The binder covered a largely helical face of a SAM domain-containing protein from Mesangiospermae, the flowering plants. On this surface, exposed leucines and a valine lay among lysines, polar side chains and accessible backbone. Every structure and outcome here came from computational prediction, and none was measured experimentally.

Target sequence, possibly one domain of the protein: MIGQKFSKPQSEDTYYSRTRSMLQQLGLQKYEKNFKKGLLTDQTLPLLTDSALRDVKIPPGPRLLILDQIKRDPELVQAK

Starting binder, a 67-residue minibinder: SSSEDDDKEQLKIIKSNLKAYKAMLKKTKDPSMRALIKSVIKLYKKKKKELVKKIGGGDDEEEEEEE

Computed backbone of the complex, before any changes:
């Protein structure tokens, strides 16, 4: 049969799962669209910078919260 | 929404991040982080190509990638 999930083309859920959870924890889920605009996927979370978040129009307070959470959460930086 | 301005803004963001990731790769020694950065660079290059095609039909300049 098909054996494959043809919902795979809905890659947004796949690429942003950790991002979405992190933003929900911080109460910043309205900025999920901003992450998608800049292609700031789960893969990029360990590499995320203040400048990248600023480029996608995230305010300074939220940027600090996001960067701090990434630093503190090893699951977001598992490439180490 | 689907305006050319949105796509141009996204392209600017992608280009800026590409430069940053390439610089980060040169400073990174950890093999796992290097592999991660390389995979992100590939993803961004693919998105850049898609946006260039969407905006201008391929008449954009691609030389800015490496300075």
């Amino acid at each position: 049969m098909i054996g494959q999930k043809f919902s795979k083309p809905q890659s947004e859920d796949t690429y942003y799962s950790r991002t979405r959870s992190m933003l929900q924890q911080l109460g910043l889920q309205k900025y999920e669209k901003n992450f998608k605009k800049g292609l700031l996927t789960d893969q990029t979370l360990p590499l995320l910078t203040d400048s990248a978040l600023r480029d996608v129009k995230i305010p300074p307070g939220p940027r600090l919260l996001i960067l701090d959470q990434i630093k503190r959460d090893p699951e977001l930086v598992q490439a180490k | 929404s689907s305006s050319e301005d949105d796509d141009k803004e996204q392209l600017k963001i992608i280009k800026s991040n590409l430069k940053a990731y390439k610089a980060m790769l040169k400073k990174t020694k950890d093999p796992s982080m290097r592999a991660l950065i390389k995979s992100v660079i590939k993803l961004y290059k693919k998105k850049k190509k898609e946006l260039v095609k969407k905006i201008g039909g391929g008449d954009d300049e691609e030389e800015e990638e490496e300075e």

The binder met the target with two helices. From the first, D6 and Q10 hydrogen-bonded to the target's K37, I13 rested on V56, I14 on L39, and Y21 and M24 on L47. From the second, L36, I37 and V40 gathered around the target's L47, while L43, Y44 and K47 lay against its L39. Each round altered the incumbent, the best design up to that point.

Round 1 made M24Q and L43M, and the pair was predicted to be advantageous. Glutamine at 24 only grazed the target's L47, where methionine had packed. At 43, the longer, flexible methionine kept the contact with the target's L39 and also reached T41. Elsewhere, the binder's I13 gained the target's K37, and its N17 bonded to the backbone of G38. The broader contact may explain the gain, though neither change was tested alone. Both were carried forward.

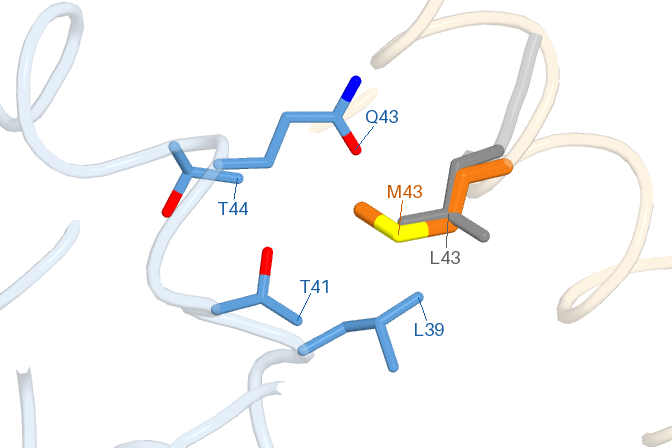
L43M beside the target's L39, T41, Q43 and T44, with the old side chain gray, the new one orange and target residues blue. Only one of the repeated predictions is pictured each time, with dashes for its possible hydrogen bonds; the discussion ignores those that don't recur across predictions.

Round 2 combined Y21Q, V40N and K47L, which were predicted to be severely damaging. No reliable binding arrangement emerged. The binder's Y21 and V40 had both covered the target's L47, and its K47 had leaned on L39. Two polar amides were probably a poor cover for an exposed leucine. The incumbent stayed.

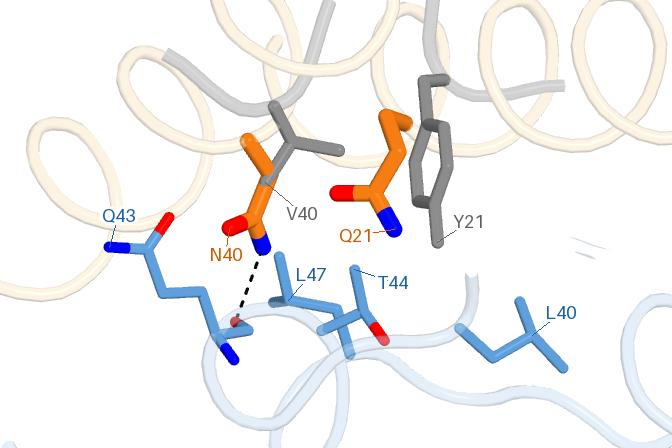
V40N and Y21Q with the target's L40, Q43, T44 and L47.

In round 3, I13Y with V40H was predicted to be heavily damaging, and the binder could not be placed with confidence. Its I13 had fitted against the target's K37 and V56, and its V40 against Q43, T44 and L47. Rings at these sites may have been too bulky or too polar.

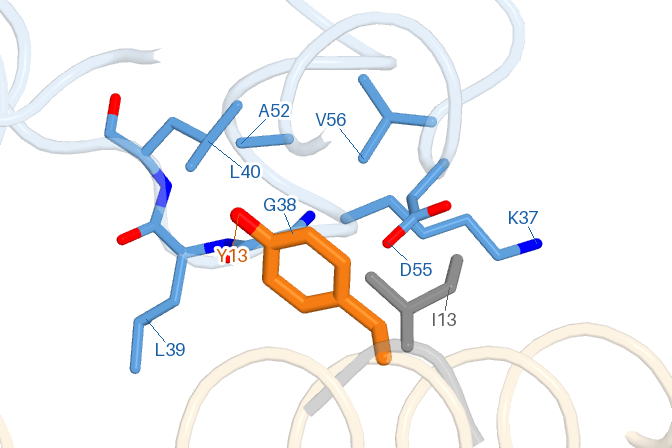
I13Y laid onto the incumbent's pose, near the target's K37, V56 and neighbors.

Round 4 tried Q10L and V40L; the predicted effect was very damaging, with the docking left uncertain. Leucine at 10 could not make glutamine's hydrogen bond to the target's K37 backbone. Leucine at 40 stayed hydrophobic but was longer and differently branched than valine. Either the missing bond or the altered shape could have been responsible.

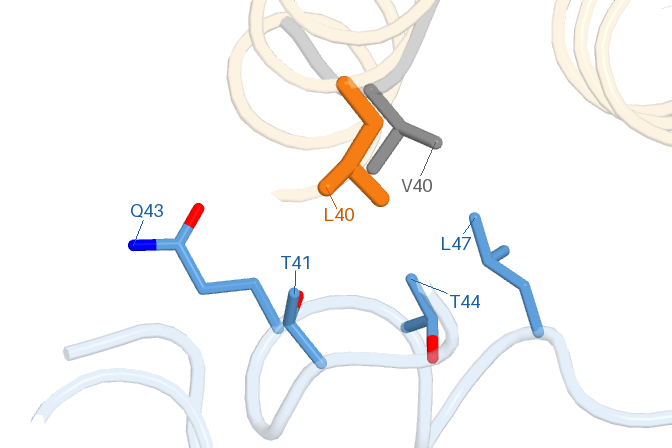
V40L with the target's T41, Q43, T44 and L47.

Round 5 introduced E9V and K47M, which were predicted to be tolerated, scarcely altering the outcome. Valine gave up E9's salt bridges to the target's K37 and K57, and methionine at 47 moved from L39 to Y15 and T41. The binder's M43 picked up the target's Y15 and Q43, and its I13 picked up G38. Meanwhile its Q10 and I13 stopped packing on K37, and its S16 lost a hydrogen bond to D55. Gains and losses apparently balanced, and the incumbent was kept.

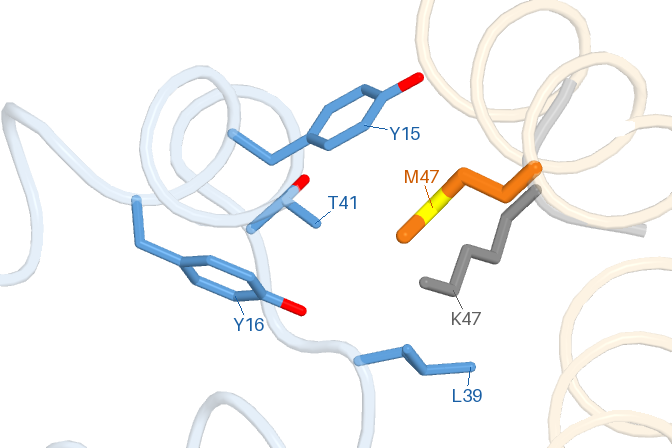
K47M with the target's Y15, Y16, L39 and T41, the old binder laid onto the new pose.

For round 6, I14N and Y44F together were predicted to be strongly damaging, yielding no dependable complex. Both binder positions had touched the target's L39. Asparagine put a polar group beside that leucine, while phenylalanine lacked the hydroxyl that had bonded to the backbone of G38 and L39. This round alone could not separate the two effects.

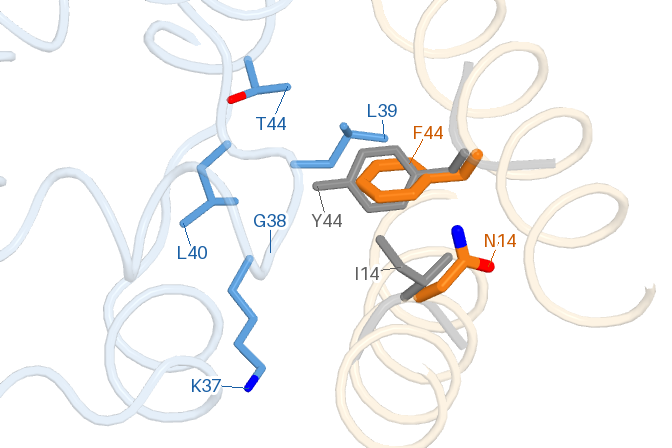
Y44F and I14N laid onto the incumbent's pose, by the target's K37, G38, L39, L40 and T44.

Round 7 paired I13M with K47R and was predicted to be badly damaging, leaving the binder's position unresolved. Both changes preserved chemical character. Methionine, however, lacked the compact branch that isoleucine had set against the target's K37 and V56, and arginine brought a broader charged tip toward L39. Shape may have mattered as much as chemistry.

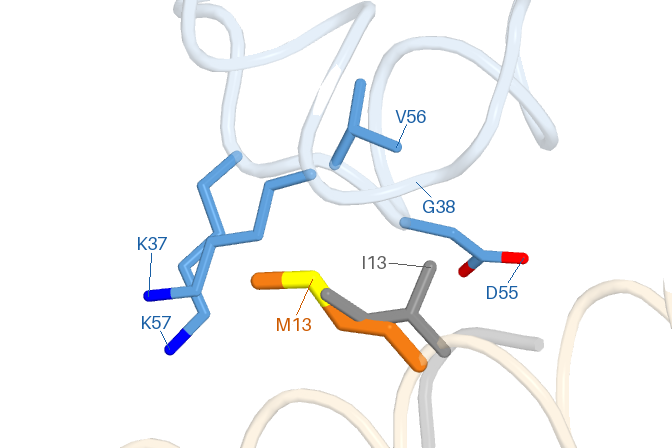
I13M with the target's K37, G38, D55, V56 and K57.

In round 8 came I13L, N17W and Q24I, predicted to be severely damaging. No convincing interface formed. Tryptophan replaced the small amide that had bonded to the target's G38 backbone and may have crowded that loop. Leucine also reshaped the contact with the target's V56, whereas position 24 had had little contact to lose.

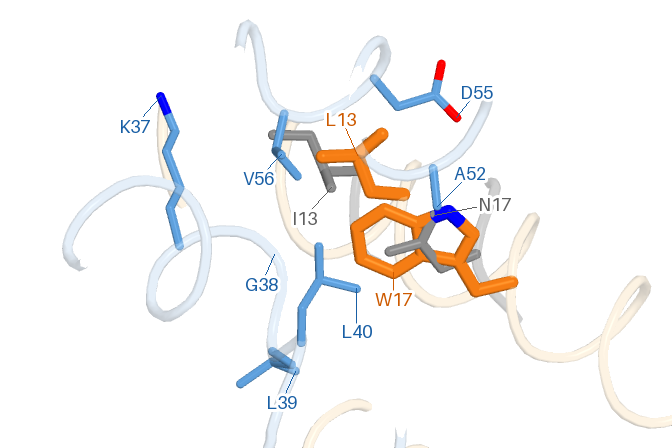
N17W and I13L near the target's K37, G38, L39, V56 and neighbors.

Round 9 brought Q10M, I14V and Q24E, a set predicted to be highly damaging, with no trustworthy placement. Methionine could not repeat Q10's bond to the target's K37 backbone, valine shortened the side chain reaching L39, and glutamate added charge near L47. Any of these might have contributed.

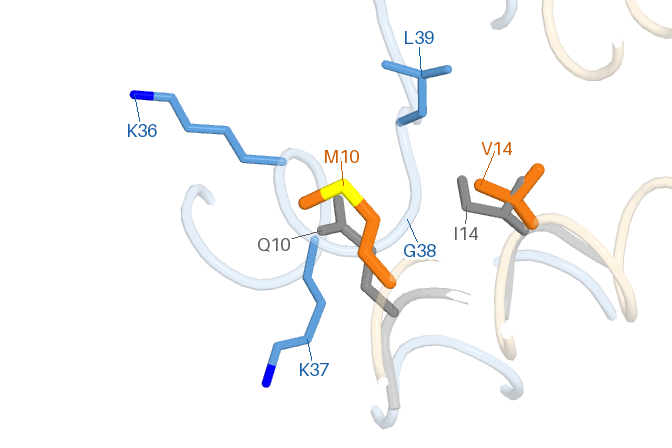
Q10M and I14V with the target's K36, K37, G38 and L39.

Round 10 tested M33R and Y44H, and the prediction was that they were tolerated, about level with the incumbent. Methionine at 33 had only brushed the target's L47; arginine hydrogen-bonded to the backbone of P46. Histidine at 44 still packed on the target's L39 but lost tyrosine's backbone bonds. Those bonds were perhaps dispensable, or offset by the new one. Neither change was kept.

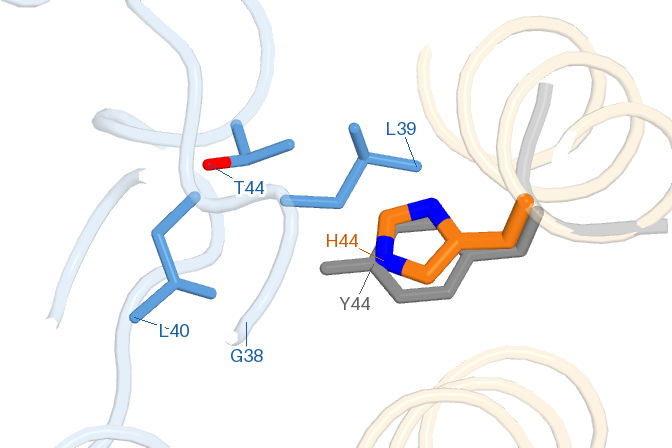
Y44H with the target's G38, L39, L40 and T44.

D6E, Y21M and L36F made up round 11 and were predicted to be very damaging. The complex became uncertain. The binder's D6 had only skimmed the target's K37, so the likelier causes lay around L47, where methionine removed Y21's broad ring and phenylalanine enlarged the side chain that had fitted against P46 and L47.

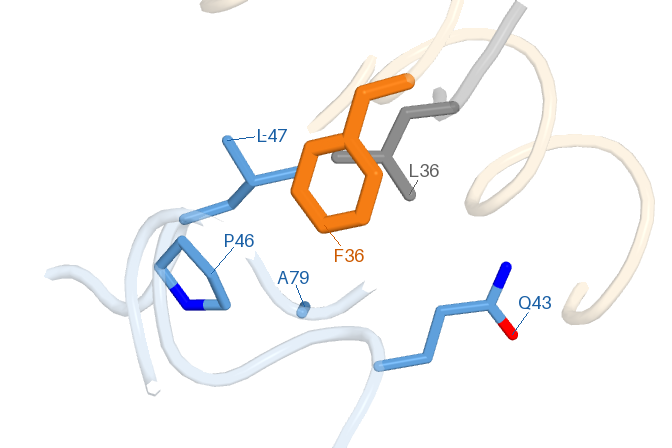
L36F with the target's Q43, P46, L47 and A79.

Round 12 joined E9V, L36T and K47S, with a heavily damaging predicted result and no settled binding mode. E9V had been tolerated in round 5, so suspicion fell on the other two. Short, polar threonine and serine probably could not replace the carbon chains that had covered the target's P46, L47 and L39.

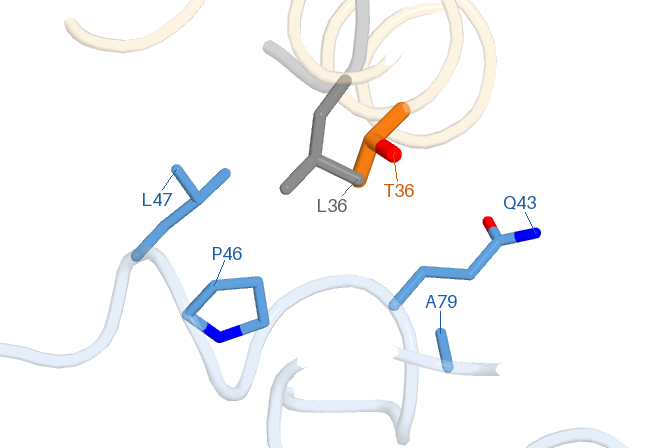
L36T with the target's Q43, P46, L47 and A79.

In round 13, Q10E, Y21M and Q24Y were predicted to be strongly damaging, and the binder found no clear seat. Glutamate kept glutamine's shape but could not donate a hydrogen bond to the target's K37 backbone. A new tyrosine at 24 evidently did not rescue a design that had also lost Y21's ring over the target's L47.

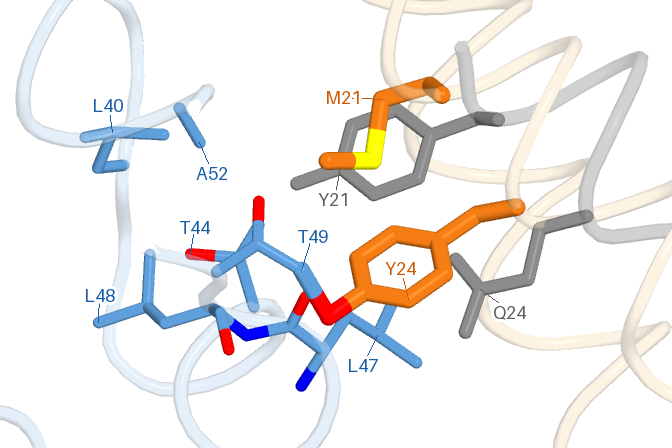
Q24Y and Y21M near the target's L40, T44, L47 and neighbors.

Round 14 applied I13R and K47N, which the model predicted to be severely damaging, offering no credible docking. Arginine replaced hydrophobic packing on the target's K37 and V56 with a positive charge close to lysines. Asparagine at 47 was probably too short and polar to lean on the target's L39.

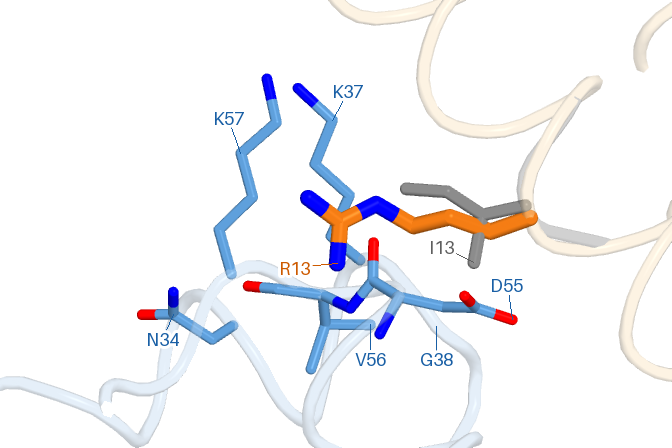
I13R laid onto the incumbent's pose, near the target's K37, V56, K57 and neighbors.

Round 15 used Q24E and V40P, and these were predicted to be greatly damaging. Glutamate at 24 made no lasting contact where glutamine had grazed the target's L47. Proline at 40 still touched the target's T44 and L47 but lost Q43. Lacking a backbone NH, it may also have strained the second helix.

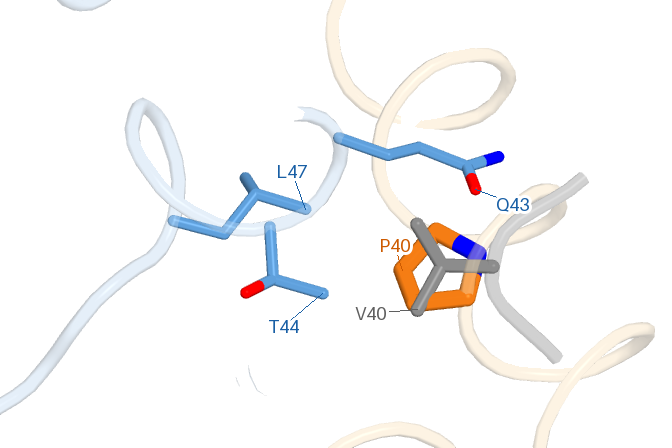
V40P with the target's Q43, T44 and L47.

For round 16, the prediction for Q24N, L36F and Y44K was badly damaging, without a well-defined complex. Phenylalanine may have crowded the target's P46 and L47, and lysine removed the ring that had covered L39. Shortening the peripheral amide at 24 seemed a less likely cause.

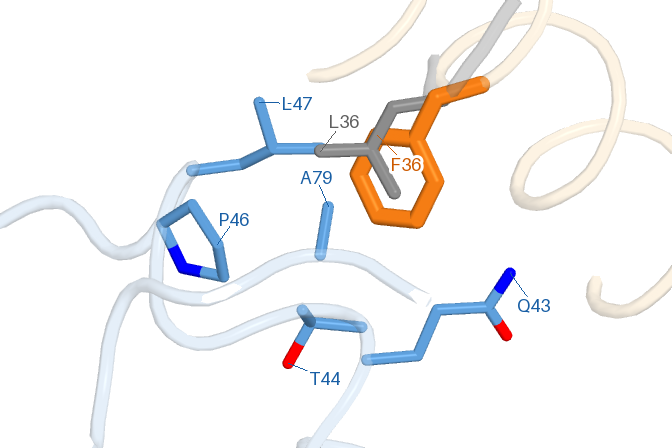
L36F laid onto the incumbent's pose, near the target's Q43, P46, L47 and neighbors.

Round 17 combined Y44F, K46A and K48R, which were predicted to be advantageous, and all were carried forward. Phenylalanine kept the packing on the target's L39 without tyrosine's hydrogen bonds. Binder positions 46 and 48 had no sustained target contact before or after, so the contacts did not explain the gain. The hydroxyl appeared unnecessary, which made I14N the likelier source of trouble in round 6.

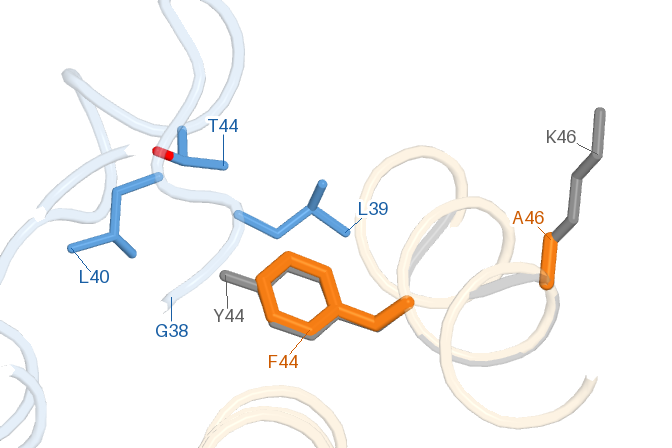
Y44F and K46A with the target's G38, L39, L40 and T44.

In round 18, I13L, F44W and K47E were predicted to be highly damaging to the new incumbent, and confidence in the placement was lost. Leucine moved the branch point facing the target's K37 and V56. Beside the target's L39, tryptophan enlarged the ring and glutamate reversed a charge. No single change could be blamed.

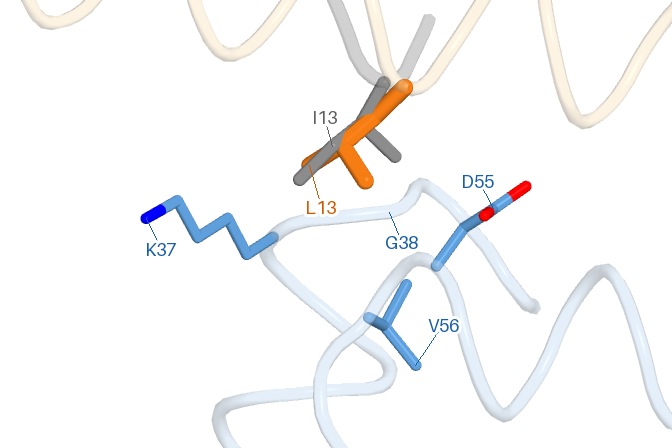
I13L with the target's K37, G38, D55 and V56.

Round 19 made D7L, in the first helix, and T28S, in the connecting loop; the predicted effect was advantageous, and both were kept. Neither position held a steady target contact before or after, so the interface offered no explanation. Leucine favors helices more than aspartate does, which might have steadied the binder itself.

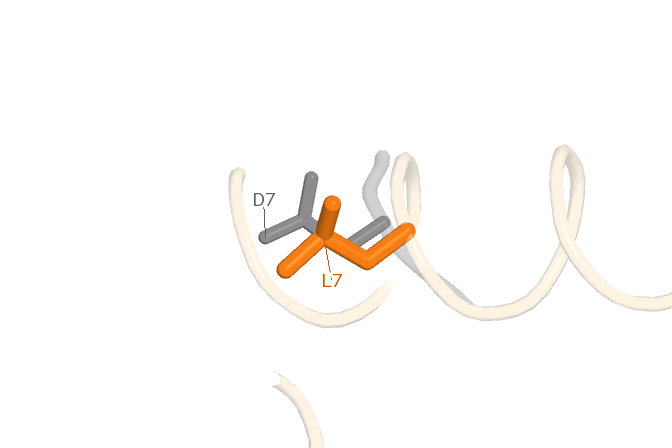
D7L, with no target residue close enough to be drawn.

The best design overall came from round 19 and carried D7L, M24Q, T28S, L43M, Y44F, K46A and K48R. It was predicted to be far better than the start, with a confidently modelled interface.

Final binder: SSSEDDLKEQLKIIKSNLKAYKAQLKKSKDPSMRALIKSVIKMFKAKRKELVKKIGGGDDEEEEEEE

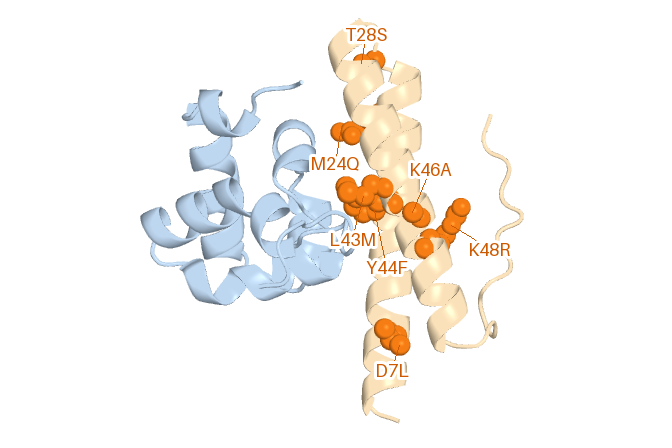
The whole final complex, with the target pale blue, the binder pale orange and side chains that differ from the start as orange spheres.

The predictions favored close-fitting hydrophobic cover for two target leucines. The target's L47 was held by the binder's Y21, L36, I37 and V40: a ring and three branched aliphatic side chains. The target's L39 was held by I14, a flexible methionine at 43, a modest ring at 44 and a long chain at 47, where lysine or methionine served. The target's K37 and V56 appeared to want isoleucine at 13, with glutamine at 10 donating a hydrogen bond to the K37 backbone. At the rim, the binder's E9, S16 and S39 made polar contacts with the target's K37, D55 and Q43, respectively, though the first two could be traded for other contacts.

The predictions argued against replacing the binder's Q10, I13, I14, Y21, L36 or V40, even conservatively, and against tryptophan at 17, tryptophan or lysine at 44, and short polar or acidic residues at 47. Because changes always came in groups, these preferences were inferences from combinations, and they pointed to preserving the exact shapes around both leucines while varying the periphery.